# Reading the interface of a Sen15 minibinder

The starting design is a 78-residue minibinder that lays one helix and one strand against its target, a tRNA-splicing endonuclease subunit Sen15 domain-containing protein from Cantharellales.

Target: MEGHPCVRDPLLELCIAHHVSYKYNDLQTVCARYPKHAQSLFQTYNDMIYVQQWVDVNVVEIAELSRAIVTGRKAADEPMRIVVPCSLSENLSIKWLNDVFQNCSPIPNEIWIGIVGDDSSMVYYKLSKGIVKPPM

Starting binder: MKKKSLEELILKLFKDLVKIKSDDIVFELEAEDDPLSVLLDGSDFSEEYIDEFVEKMRKAGLSEEFVEKIKEEFEKLQ

The binder's first helix crosses a largely hydrophobic surface that includes target Leu88, Ile94, Leu97 and Tyr125. Beside it, the binder's first strand and the following loop form backbone hydrogen bonds along the target from Tyr124 to Gly130.

All structures and binding outcomes here are computed, and none has been checked by experiment. Each round edits the current lead, the best binder so far.

## The first helix and its neighbouring strand

Round 1 makes S5I, replacing a helix serine that hydrogen-bonds to target Tyr125. Would this hurt the binder's grip?

Result: No, it is predicted to improve it, and the variant becomes the current lead. Ile5 rests against target Leu88, Ile115 and Tyr125. Covering these hydrophobic side chains is probably worth more than the lost hydrogen bond.

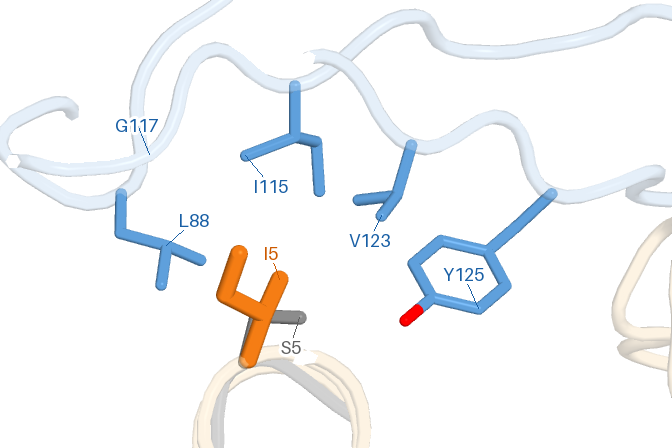
S5I, with the old side chain in gray, the new one in orange, and target residues including Leu88, Ile115 and Tyr125 in blue. In every panel, a dashed line is a polar contact in that particular model; only those that persist from model to model count as bonds in the text.

Round 2 combines I5S, A31S, S37P and F66D. Binder Ile5 covers the patch just described and Ala31 touches target Tyr125, while Ser37 and Phe66 make no lasting target contact. Does the combination favour or disfavour binding?

Result: It strongly disfavours predicted binding and is dropped. No reliable bound arrangement emerges. Proline in a strand or a charge replacing phenylalanine could disrupt the fold, but no single edit can be blamed.

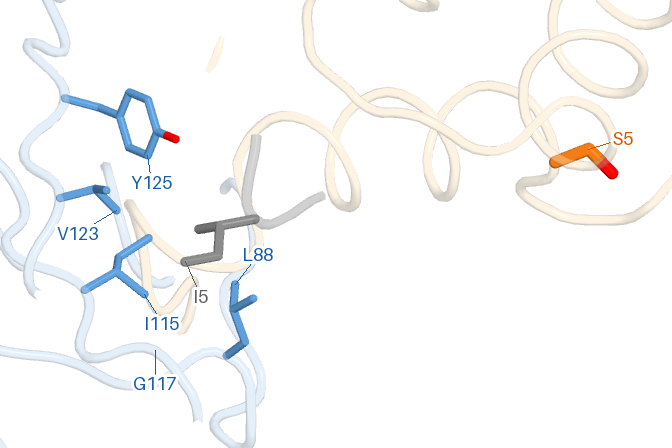
I5S, overlaid on the earlier design's pose, near target Leu88, Ile115 and Tyr125.

Round 3 makes F27L in the strand, where phenylalanine contacts target Ile94, Leu97, Phe101 and Lys129. True or false: does leucine strengthen binding?

Result: False; predicted binding weakens, so Phe27 stays. Of those partners, leucine keeps only target Lys129. It seems too small to span the surface that the ring covers.

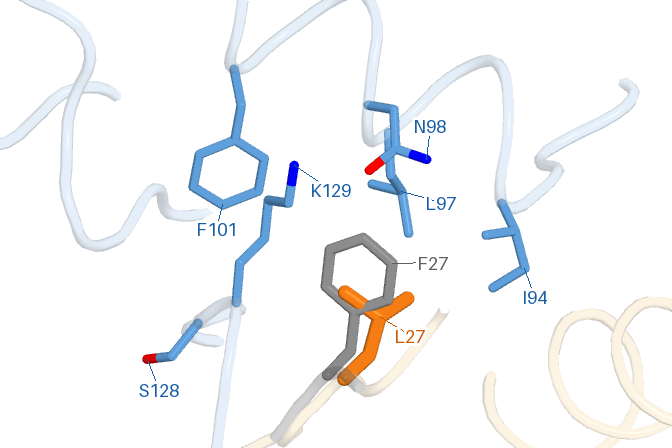
F27L among target Ile94, Leu97, Phe101 and Lys129.

Round 4 tries E32Q just beyond the strand. The glutamate forms salt bridges with target Lys74 and Arg81 and a backbone hydrogen bond with target Tyr124. Is the variant worse than the current lead?

Result: No, it is predicted to be about equivalent, and is not adopted. Gln32 keeps the backbone bond and lies against target Trp112 and Tyr124, which may offset the lost salt bridges.

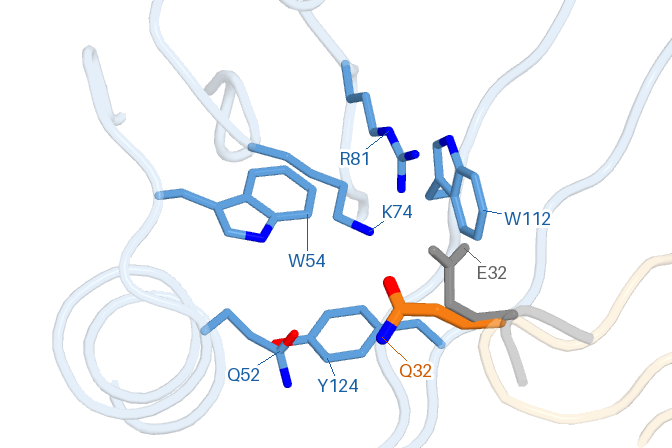
E32Q near target Lys74, Arg81, Trp112 and Tyr124.

Round 5 pairs L9T with I20V in the helix. Binder Leu9 touches target Ile113, Ile115 and Tyr125, and binder Ile20 touches target Ile94. Would the pair loosen the binder's hold?

Result: Yes, modelled binding is far weaker, and both are discarded. Thr9 retains only target Ile115, and Val20 has no stable contact. The shorter side chains probably leave hydrophobic surface uncovered, though their effects cannot be separated.

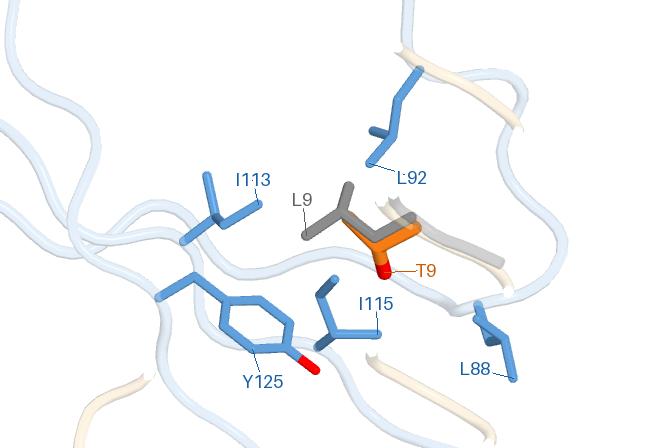
L9T facing target Ile113, Ile115 and Tyr125.

Round 6 makes E30Q. This strand glutamate meets target Lys126 through a backbone hydrogen bond, packing and a salt bridge. Does the edit favour or disfavour binding?

Result: It is predicted to do neither, and Glu30 remains. Glutamine preserves the backbone bond and packing, and its new hydrogen bond to the lysine may stand in for the salt bridge.

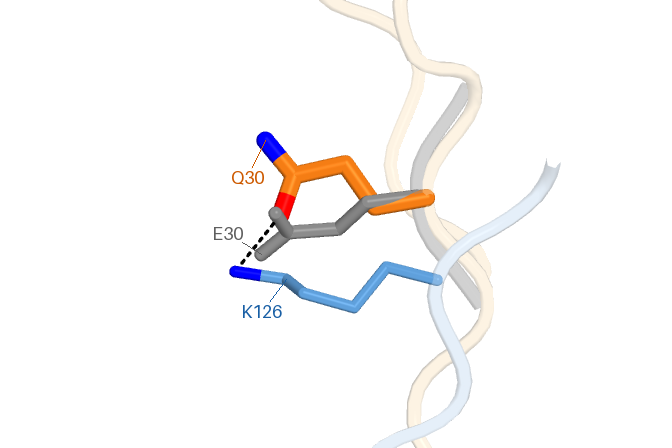
E30Q beside target Lys126.

Round 7 tries A31G, at the strand alanine resting on target Tyr125. Is it true or false that this strengthens binding?

Result: False; computed binding gets weaker, and the edit is dropped. Gly31 only grazes target Tyr124 and Tyr125, and the latter loses its packing with binder Ile5 and its hydrogen bond to the backbone of binder Leu6. A side chain here likely supports that tyrosine, and glycine may also loosen the strand.

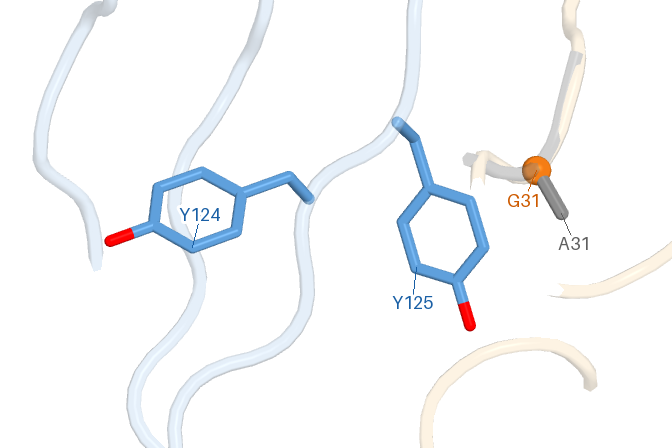
A31G beside target Tyr124 and Tyr125.

Round 8 makes L17S, at a helix leucine that touches target Ile94 in the current lead. Is this variant a worse binder?

Result: Yes, it is predicted to be worse, so Leu17 is kept. Serine hardly reaches the isoleucine, and its small polar side chain is presumably a poor cover for it.

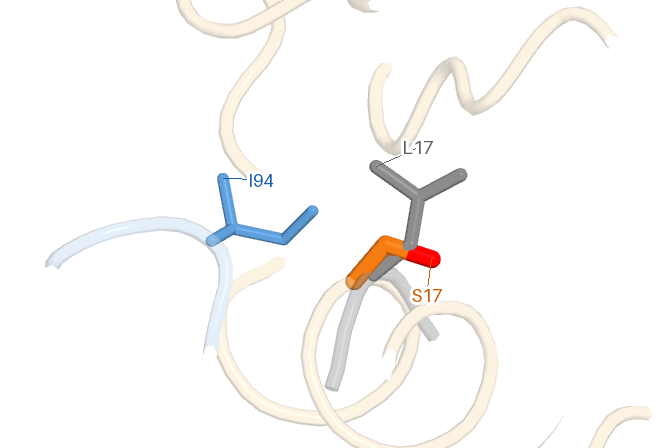
L17S next to target Ile94.

## The strand and the edges of the interface

Round 9 brings together V26K, D34G, A60G and L77N. Binder Val26 only brushes target Ser128, Lys129 and Gly130 in the current lead, and the other three have no persistent target contact. Would these edits hurt the grip?

Result: No, they improve predicted binding, and all four enter the current lead. Lys26 lies against target Val132, perhaps thanks to its long hydrocarbon stem. The others still make no contact, but this round cannot assign the credit.

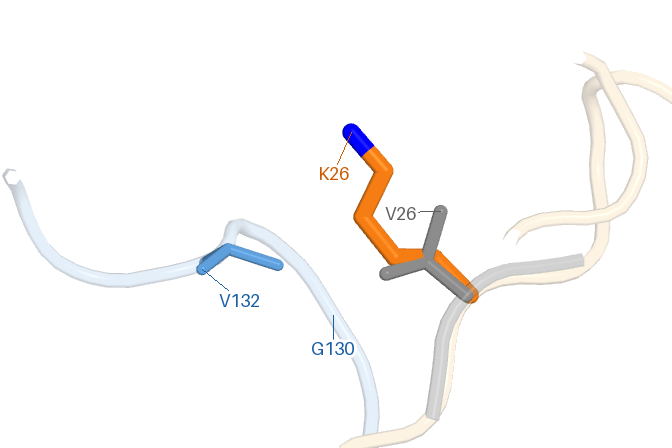
V26K near target Gly130 and Val132.

Round 10 applies F27L to this new lead, where the ring still meets target Ile94, Leu97, Phe101 and Lys129. Does it favour or disfavour binding here?

Result: It disfavours modelled binding, and Phe27 stays. This time leucine holds only target Leu97. The surviving contact differs from round 3, but both cases suggest that leucine cannot cover the whole patch.

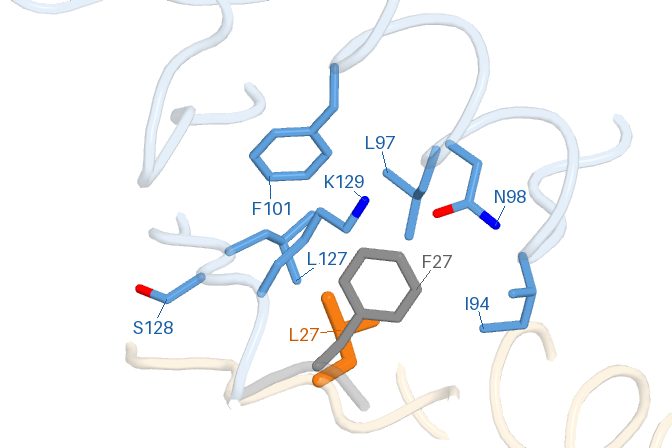
F27L with target Ile94, Leu97, Phe101 and Leu127 around it.

Round 11 pairs K26V with E47Q. Binder Lys26 touches target Val132, while Glu47, in the binder's second helix, has no regular target partner. True or false: does the pair strengthen binding?

Result: False; binding is expected to weaken, and neither edit is kept. Val26 contacts target Gly130 and forms a backbone hydrogen bond with it, but no longer reaches target Val132. That loss may matter, although this round alone cannot exclude E47Q.

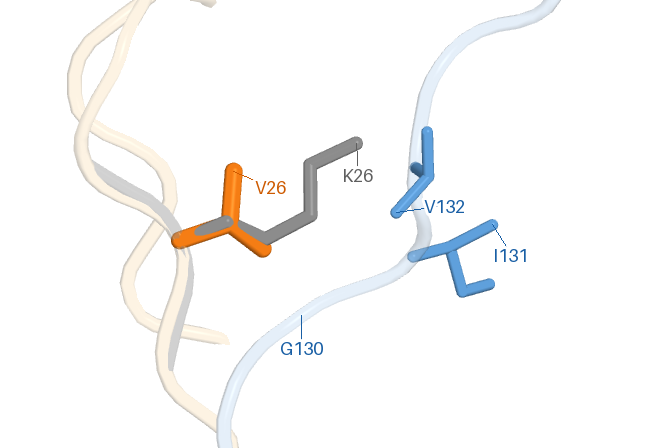
K26V alongside target Gly130, Ile131 and Val132.

Round 12 makes M1S at the binder's N-terminus, where methionine just skims target Asp118. Is the variant worse than the current lead?

Result: No, it is predicted to be better and takes over as lead. Ser1 makes no consistent target contact, so the contacts do not explain the gain.

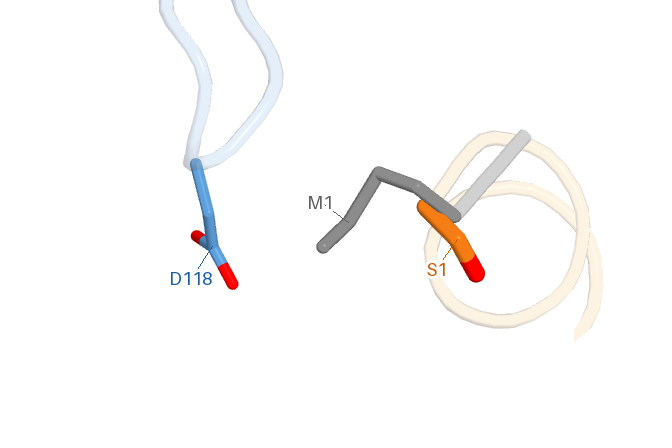
M1S near target Asp118.

## Around target Tyr125 and the binder's outer surface

Round 13 combines A31S and L36F. Binder Ala31 sits against target Tyr125, and Leu36 lies in a binder loop without lasting target contact. Would the pair weaken the binder's hold?

Result: No, computed binding improves, and both edits carry forward. Ser31 still touches the tyrosine, Phe36 gains no target contact, and binder Glu32 loses its salt bridge to target Arg81. None of this explains the gain or singles out an edit, but A31S, also part of round 2, is evidently tolerated here.

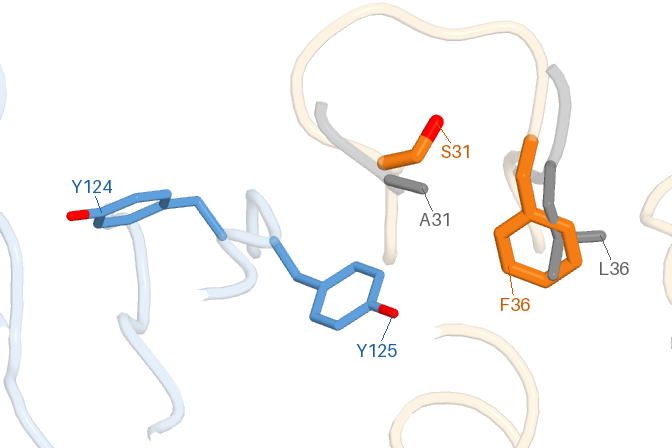
A31S and L36F, with target Tyr124 and Tyr125.

Round 14 tries E47Q alone, at the second-helix glutamate that has no settled target partner. Does it favour or disfavour binding?

Result: It does neither in the prediction, and the current lead stands. Gln47 makes no contact either. This points to K26V as the likelier cause of the decline in round 11, although the lead has changed since.

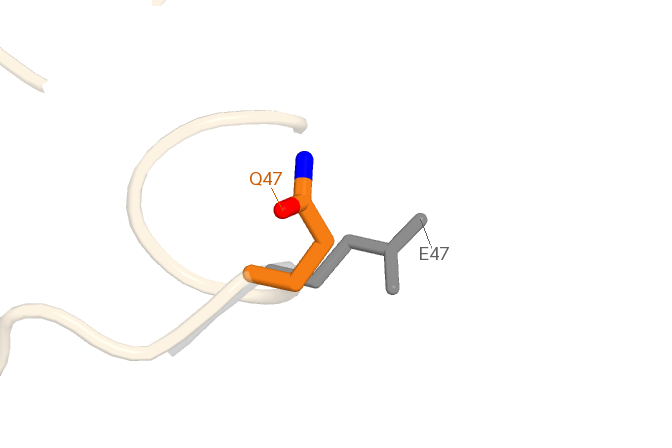
E47Q, with no target residue close enough to draw.

Round 15 makes L6V in the first helix, where leucine leans on target Tyr125. Is it true or false that valine strengthens binding?

Result: False; predicted binding is far weaker, so Leu6 stays. Valine still touches the tyrosine, but nearby contacts shift. Binder Lys2 loses its backbone hydrogen bond to target Tyr125 and binder Lys12 stops packing against target Leu88, while binder Ser1 and Ile5 pick up target Asp119 and Ser121, respectively. Shorter, beta-branched and less suited to a helix, valine may change how this helix sits.

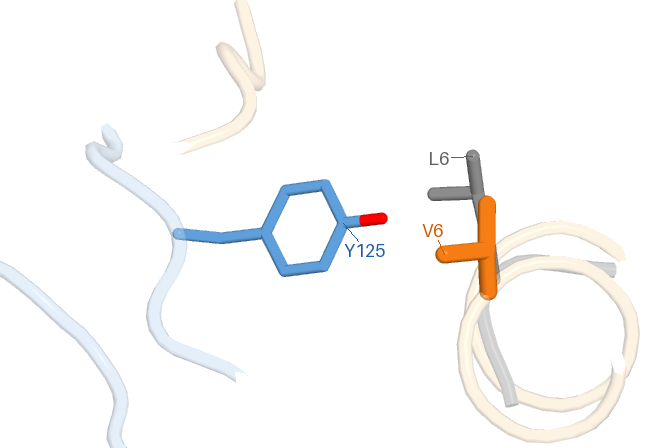
L6V beside target Tyr125.

Round 16 makes S22D, in a binder loop where serine has no sustained target contact. Is this variant worse than the current lead?

Result: No, it is modelled as about equivalent, and is not adopted. Asp22 also finds no partner, which probably explains why the added charge matters little.

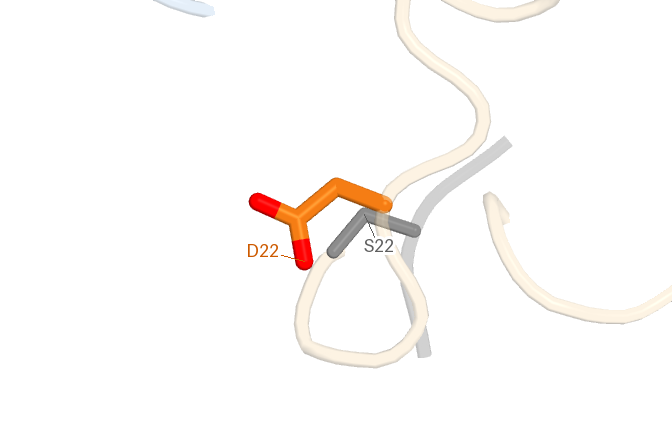
S22D, with no target residue near enough to be shown.

## What the target wants from a binder

The best design comes from round 13 and carries M1S, S5I, V26K, A31S, D34G, L36F, A60G and L77N. It is predicted to bind far better than the start, with a confidently modelled interface.

Best binder: SKKKILEELILKLFKDLVKIKSDDIKFELESEDGPFSVLLDGSDFSEEYIDEFVEKMRKGGLSEEFVEKIKEEFEKNQ

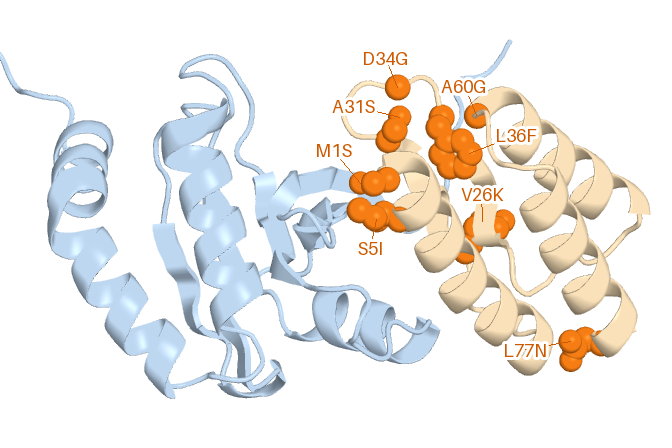
The whole final complex, with the target in pale blue, the binder in pale orange, and side chains that differ from the start as orange spheres.

The predictions favour substantial hydrophobic side chains along the binder's first helix: Ile5 against target Leu88 and Ile115, Leu6 against target Tyr125, and Leu9 against target Ile113 and Tyr125. Further along, binder Leu13, Leu17 and Ile20 lie near target Ile94 and Leu97. Serine at 5 or 17, valine at 6, and the L9T and I20V pair all fare worse.

On the strand, they favour backbone pairing with target Tyr124, Lys126, Ser128 and Gly130. The preferred binder side chains are phenylalanine at 27, a small residue such as alanine or serine at 31, and probably lysine over valine at 26. The charge at either binder Glu30 or Glu32 can be removed at little predicted cost. Above all, the predictions argue against shrinking the side chains that cover the target's hydrophobic surface, even by edits as mild-looking as L6V, F27L or A31G.